Side-Chain Substitutions in a Nanobody Against a DUF3846 Protein

The target was a DUF3846 domain-containing protein from Enterobacteriaceae, and the sequence used may represent only one domain of it. The site was a mixed surface of helices, strands and loops, presenting leucines and a tyrosine among polar and acidic residues.

Target sequence: MALLISADDRITRLSPLDLEGSRDNDGAFSLADMQQLVGGYIEAVKLNPVIVHENIRYCWLIINEEGKLLSLPVNKNATLLVKSVISPGDYIVGNALMLEETEFQ

Starting binder, a 116-residue nanobody: EVQLVESGGGQVETGGSLRLSCQASGSFSSKTVFAWFRQRPGKEREFVATIGSTDAYITYGSSVKGRFTISRDNAKSTVYLQMNSLKPEDTAVYYCYAVYWREQSWGQGTQVTVSS

Predicted starting complex, target first:
């Protein structure tokens, strides 16, 4: 179960099985569906260490590859959740999708 | 490749409303993501709204949430931005944006001017 952290402060749990384009994708989100969720080209960031939130181990952060170039809004919730794996003073912009290990191929 | 043409810009008084249209043509899908961005005079381009294939994939910038509504009509290949309760700080060039797979496109922009 993935975590969608919207830049407009919504946090939603989401499964590939809930999306028509991803339900037949071996438990992973399709590229097209990830683009839907982040609003553009994707960048996949491996979370090291993994982020444990509500007993789920998140291994991947999916964000808009051009988010800072496009001046997407700062995502305060996502920035706080991944603080341990980004540089001090860095931040996440736009919608962020946190994935379990098998949800990204 | 998607081609995008914006229309509906113009001058309107504070508190007024305006509806922008973005006509999409060429090769695109119901899964193409559309967005609106704007650029105020002397400022960097900023995000306004995005829409995917359903309203579950809609996100607004904080400065426009509650006042602006993005929508799409796939039968007409058109994306709309309904702008209500307009303020002088909404004065900007508004750009339509589309992305699907490895392709992205920008429109030419349409000017919106909100007078005091």
């Amino acid at each position: 179960m993935a975590l969608l952290i919207s830049a407009d402060d919504r946090i939603t749990r989401l499964s590939p099985l809930d999306l028509e384009g991803s339900r037949d994708n071996d438990g992973a989100f399709s590229l097209a569906d990830m683009q839907q969720l982040v609003g553009g080209y994707i960048e996949a960031v491996k979370l090291n260490p993994v982020i444990v939130h509500e007993n789920i181990r998140y291994c991947w952060l999916i964000i808009n590859e051009e988010g800072k170039l496009l001046s997407l809004p700062v995502n305060k919730n996502a920035t706080l959740l991944v603080k341990s794996v980004i540089s001090p003073g860095d931040y996440i912009v736009g919608n962020a999708l946190m994935l379990e290990e098998t949800e990204f191929q | 490749e998607v081609q995008l043409v914006e229309s509906g810009g113009g001058q309107v008084e504070t508190g007024g409303s305006l509806r922008l249209s973005c006509q999409a043509s060429g090769s695109f899908s119901s899964k193409t993501v559309f967005a609106w961005f704007r650029q105020r005079p002397g400022k960097e381009r900023e995000f306004v709204a995005t829409i995917g294939s359903t309203d579950a994939y809609i996100t607004y910038g904080s400065s426009v949430k509650g006042r602006f509504t993005i929508s799409r009509d796939n039968a007409k290949s058109t994306v709309y931005l309904q702008m209500n309760s307009l303020k002088p700080e909404d004065t900007a060039v508004y750009y339509c944006y589309a992305v699907y797979w490895r392709e992205q496109s920008w429109g030419q922009g349409t000017q919106v001017t909100v007078s005091s």

Residues were numbered sequentially along each chain, not by an antibody convention. All structures were computer models, and all binding outcomes were predictions from them rather than measurements.

At the start, the binder's CDR1 and CDR2 loops met target Q36 and its neighbors, CDR3 ran alongside target Y41, and framework residues lay against target L70 through P73. Each mutant was built from, and compared with, the best design so far, called the incumbent.

The first mutant was K31G, in CDR1. The lysine formed a salt bridge with target D33 and a backbone hydrogen bond to target Q36. The sequence containing K31G was predicted to bind more loosely and was set aside. No reliable complex emerged, but loss of the charge pair was a plausible cause.

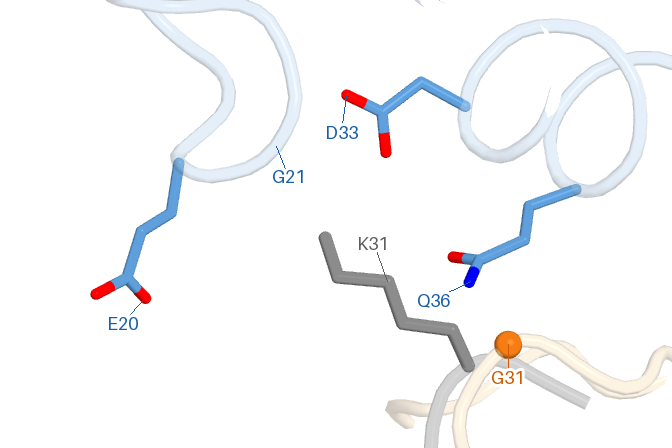
K31G near target D33 and Q36, with the old side chain gray, the new one orange and target residues blue. Throughout, dashed lines are the polar contacts of just the one model drawn; a bond that most other predictions lack is treated as absent in the text.

Y97F and E103K were introduced together in CDR3, where Y97 grazed target G39, E66 and L70, and E103 grazed target Y41. The binder bearing both was expected to stick less well than the incumbent. Its placement was uncertain, and the loss of a hydroxyl could not be separated from the reversal of a charge.

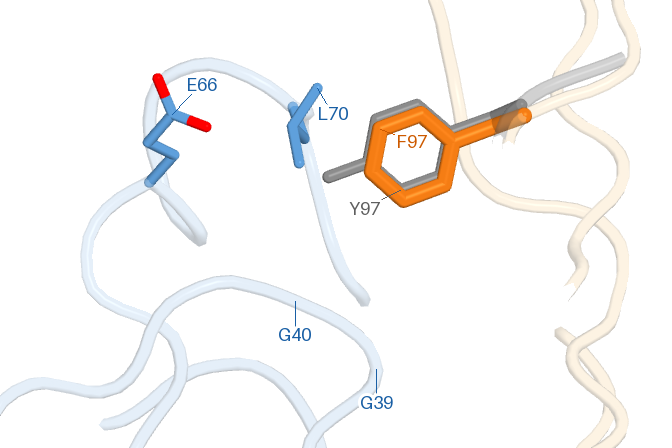
Y97F with target G39, G40, E66 and L70.

Consider next E103K paired with G52I, which replaced a CDR2 glycine in slight contact with target Q36. The pair worsened predicted binding and gave no dependable model. A branched side chain may have crowded the glycine's position, although E103K could equally have been responsible.

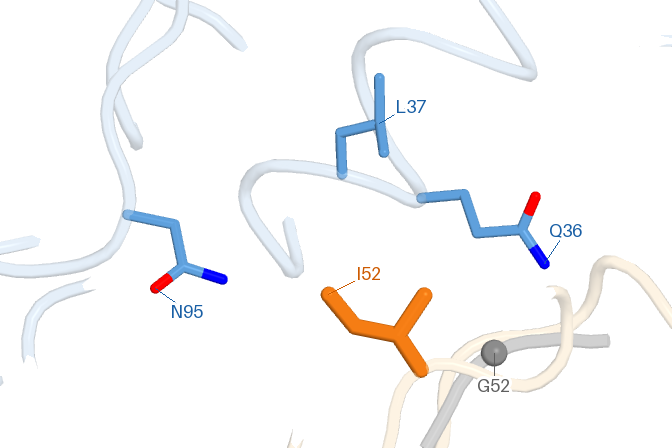
G52I with target Q36, L37 and N95.

Y97W enlarged the ring that skirted target G39, E66 and L70. As a variant of the incumbent, it was a weaker binder in the prediction. The complex could not be modeled with confidence; perhaps the indole fitted poorly or the tyrosine hydroxyl was missed.

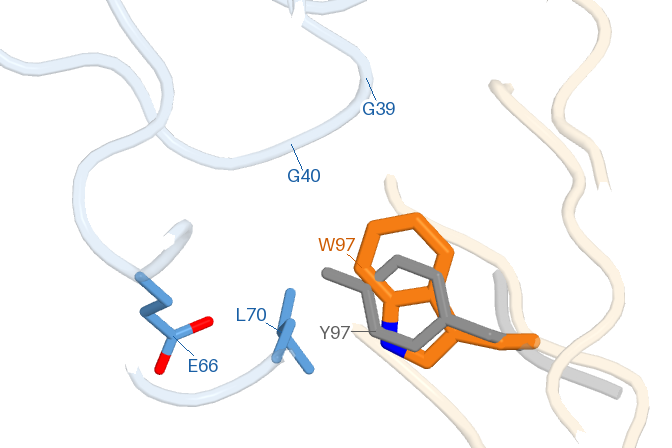
Y97W with target G39, G40, E66 and L70.

K31N put a neutral amide in place of the lysine paired with target D33. In the modeling, this seemed to hurt binding, and no clear orientation was found. Neither glycine nor asparagine could supply a positive charge, suggesting that the salt bridge mattered at this stage.

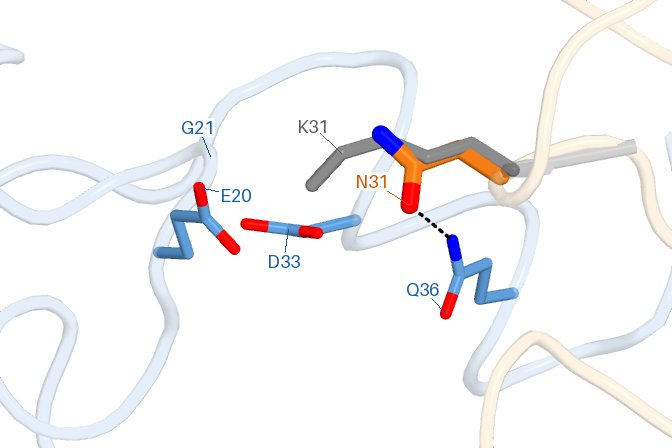
K31N with target E20, G21, D33 and Q36.

S53G removed the side chain of a CDR2 serine that made a backbone hydrogen bond to target Q36. The variant was predicted to bind less avidly, with its position on the target unresolved. Glycine can still make backbone bonds, so added flexibility or the missing hydroxyl may have been the cost. The starting design remained the incumbent.

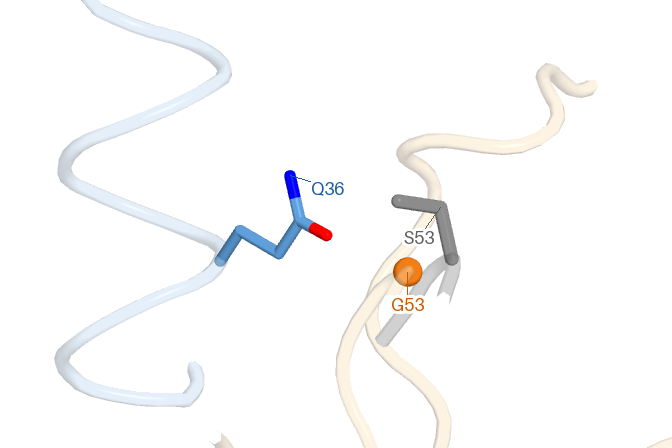
S53G beside target Q36.

W101L changed a CDR3 tryptophan that rested on target L31 and made a backbone hydrogen bond to target Q35. The sequence containing it was computed to bind more tightly and became the incumbent. Leucine kept those interactions and also packed against target A32, probably because a smaller aliphatic group settled more closely on this helix.

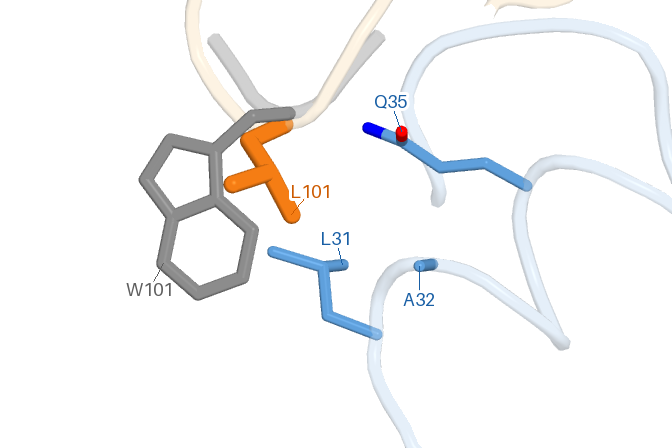
W101L with target L31, A32 and Q35.

E103S replaced the glutamate at the edge of target Y41. The binder bearing it was expected to stick about as well as the incumbent and was not retained. Serine made equally slight contact, suggesting that the acid contributed little.

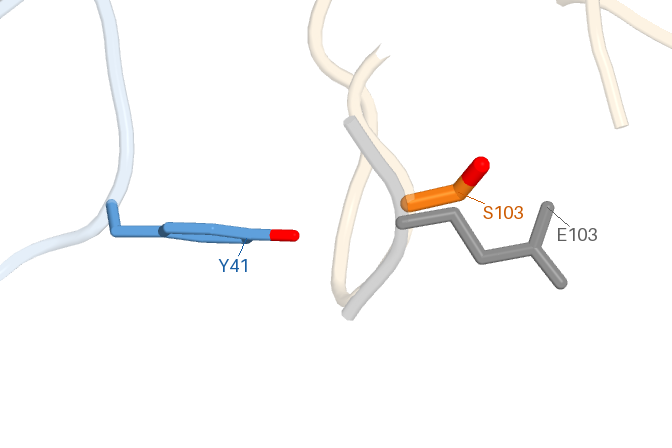
E103S beside target Y41.

Consider T59A, in CDR2. The threonine had hydrogen-bonded to target N95 in the starting model but only brushed it in the incumbent. The substitution greatly worsened predicted binding and left no trustworthy complex. So slight a contact did not explain the loss; the threonine may also have supported the local binder structure.

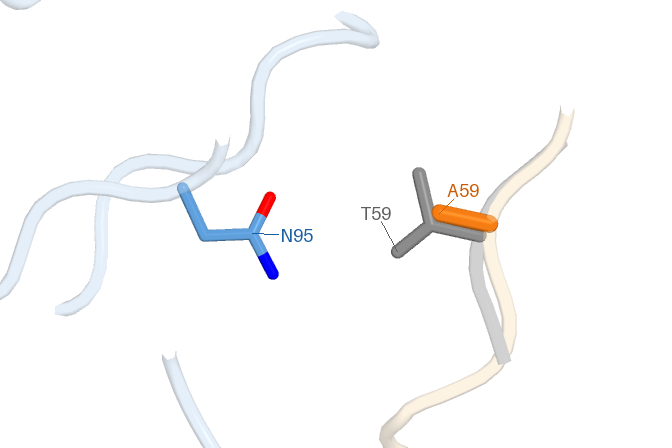
T59A beside target N95.

Y57F was combined with E103S. Y57, in CDR2, lay against target L37, while E103 still skimmed target Y41. This variant was about as effective a binder as the incumbent in the prediction and was not kept. Phenylalanine packed on target Q36 as well as L37, and serine stayed peripheral. The tyrosine hydroxyl appeared dispensable.

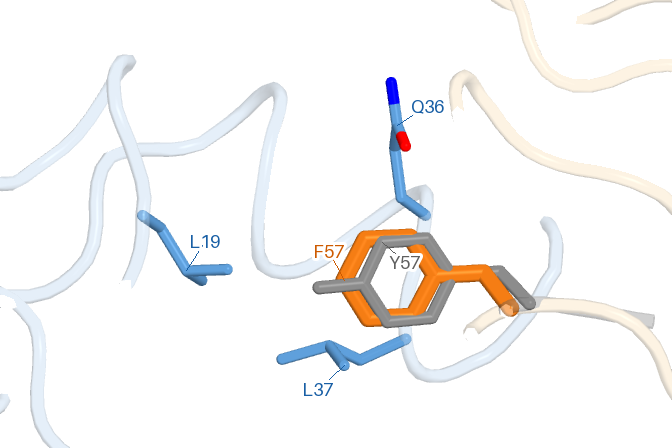
Y57F with target L19, Q36 and L37.

The next mutant carried A56I and Q104R. A56, in CDR2, had no persistent target contact, whereas Q104, in CDR3, packed on target Y41 and made a backbone hydrogen bond to it. The pair seemed to help modeled binding, and both were carried forward. Isoleucine just reached target L14. Arginine lost the hydrogen bond but stayed against Y41 and formed a salt bridge with target E66. The charge pair was an attractive explanation, though neither substitution was tested alone.

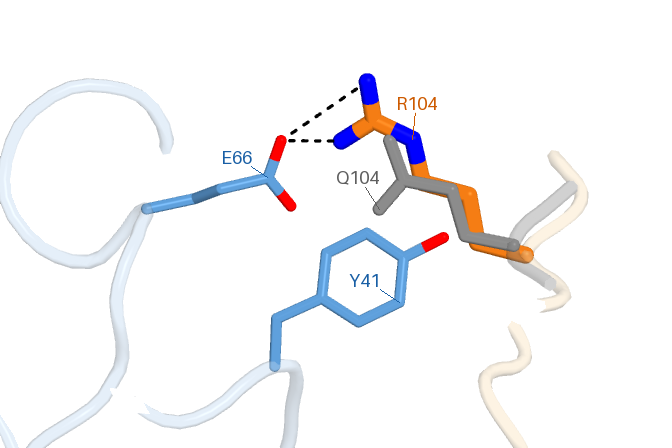
Q104R with target Y41 and E66.

Y97N and V99K altered two CDR3 residues: the tyrosine bordering target G39, E66 and L70, and a valine packed on target G40 and Y41. The variant was predicted to bind far less avidly and had no convincing placement. Burying a charge at the valine's position could have been costly, but so could removing the aromatic ring.

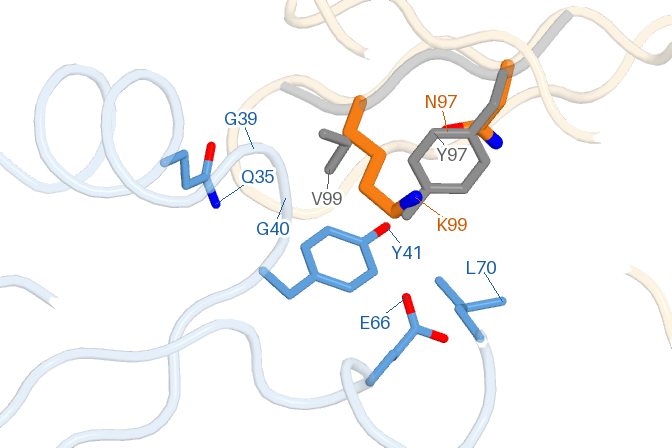
V99K and Y97N with target G39, G40, Y41, E66 and L70.

Y57F and E103S were then applied to the incumbent that now held I56 and R104. Here Y57 contacted target Q36 and L37, and E103 again grazed target Y41. The sequence containing the pair was computed to bind more tightly and became the incumbent. F57 extended its packing to target L19, while S103 remained marginal. Elsewhere, binder V33 gained contact with target Q35, and binder K31 exchanged its salt bridge for packing on target A32. Since the same pair had been neutral earlier, its benefit apparently depended on the background, perhaps on the neighboring I56.

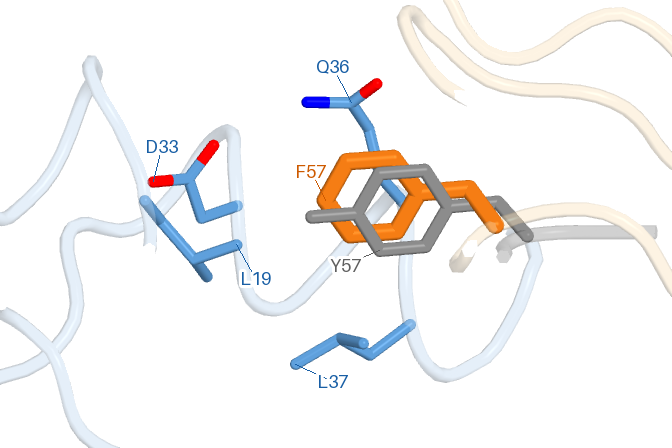
Y57F with target L19, D33, Q36 and L37.

V33L lengthened a CDR1 side chain nestled against target Q35, Q36 and G39. The binder bearing it was expected to stick about as well as the incumbent, so valine stayed. Leucine kept Q36 and G39, while binder V99 took up contact with Q35. Binder K31 lost its packing on target A32, and binder I58 its backbone hydrogen bond to target R10. The extra bulk was apparently accommodated without net benefit.

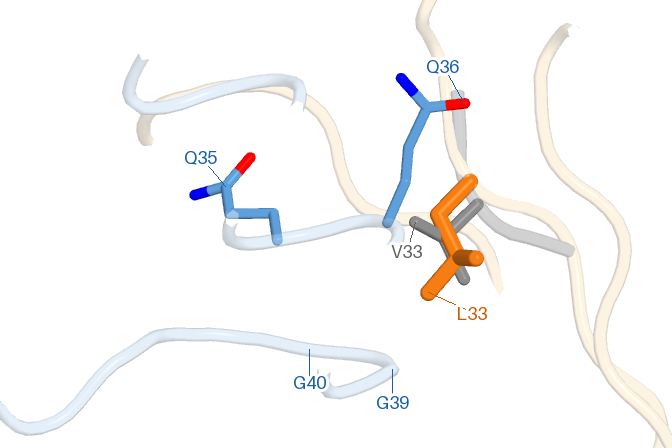
V33L with target Q35, Q36, G39 and G40.

Consider V33Y together with S53G. The valine touched target Q35, Q36 and G39, and the serine now hydrogen-bonded to Q36 through its side chain as well as by a backbone bond. The combination sharply worsened predicted binding. Tyrosine gained a hydrogen bond to the G39 backbone but lost Q35, glycine kept only the backbone bond, and binder K31 left target A32. S53G had been unfavorable alone, so the tyrosine's share of the loss was uncertain.

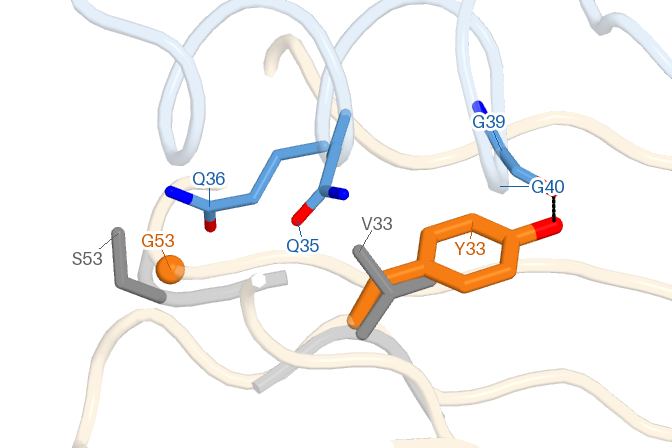
V33Y and S53G with target Q35, Q36, G39 and G40.

T54G removed a CDR2 side chain that had no stable contact with the target. This variant was a stronger binder in the prediction and became the incumbent. Glycine made no steady contact either, so contacts did not explain the gain. It may have let the loop turn with less strain.

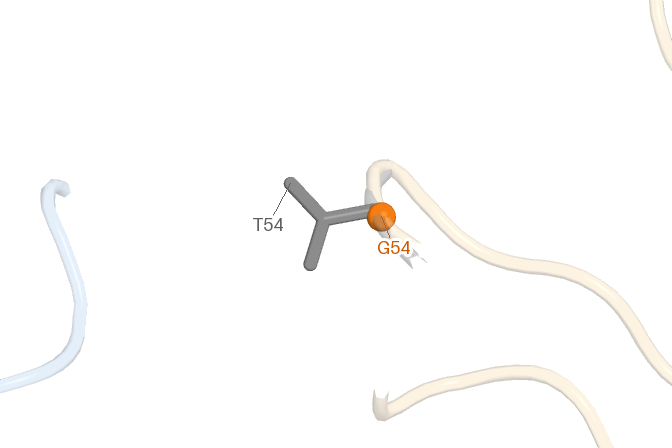
T54G, with no target residue close enough to be drawn.

S103A and R104Y changed the serine grazing target Y41 and the arginine that lay on Y41 and paired with target E66. Together they seemed to hurt modeled binding and were not adopted. Alanine remained peripheral, and tyrosine kept the Y41 packing without the salt bridge. Binder V33 lost target Q35, although binder K65 gained packing and a hydrogen bond at target D8. The missing charge pair was the likeliest cause, but it was not isolated.

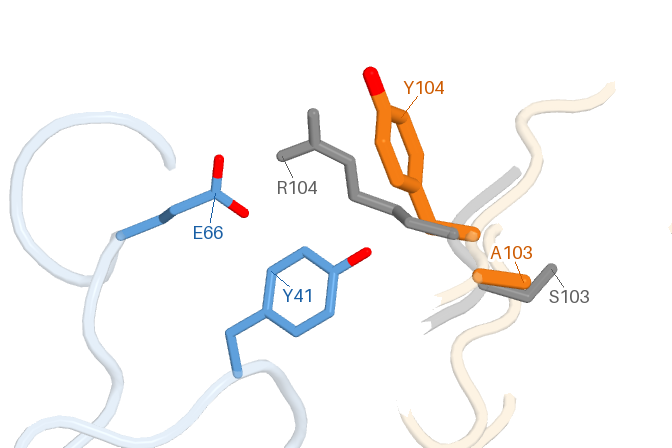
R104Y and S103A with target Y41 and E66.

The best design overall therefore carried T54G, A56I, Y57F, W101L, E103S and Q104R. Its interface was modeled with confidence, and its predicted binding was far better than that of the starting nanobody.

Final sequence: EVQLVESGGGQVETGGSLRLSCQASGSFSSKTVFAWFRQRPGKEREFVATIGSGDIFITYGSSVKGRFTISRDNAKSTVYLQMNSLKPEDTAVYYCYAVYLRSRSWGQGTQVTVSS

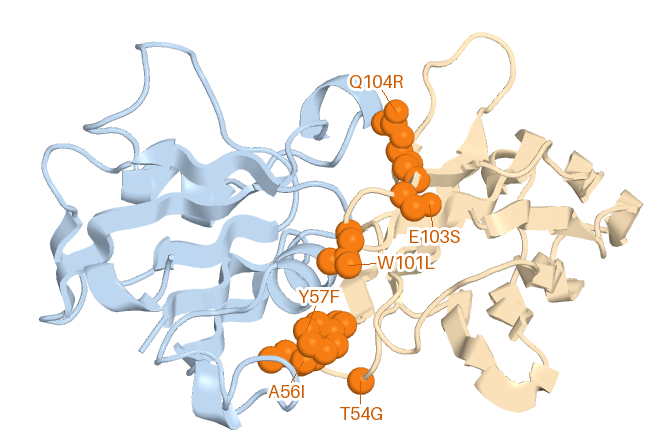
The final complex, with the target pale blue, the binder pale orange and side chains that differ from the start as orange spheres.

For this target, the predictions favored well-fitted nonpolar side chains flanked by polar anchors. Binder position 101 suited leucine against target L31 and A32, and position 33 took a modest aliphatic residue beside target Q36 and G39. In the best model, binder I56 and F57 covered target L4, L14, L19 and L37, while binder V99 sat on target G40 and Y41. The framework's F37, F47 and W106, never varied, covered target L70, L72 and P73.

The favored polar residues were binder S53 at target Q36, binder T59 at target N95, and binder R104, long enough to lie on target Y41 and pair with E66. Glycine was preferred at binder position 54, and serine sufficed at 103. The predictions argued against replacing binder K31 with glycine or asparagine, at least in the starting background, and against trimming S53 or T59 or exchanging Y97. Bulk at binder position 52, tyrosine at 33 or 104, and lysine at 99 or 103 also warranted caution, although each was tested only alongside another substitution.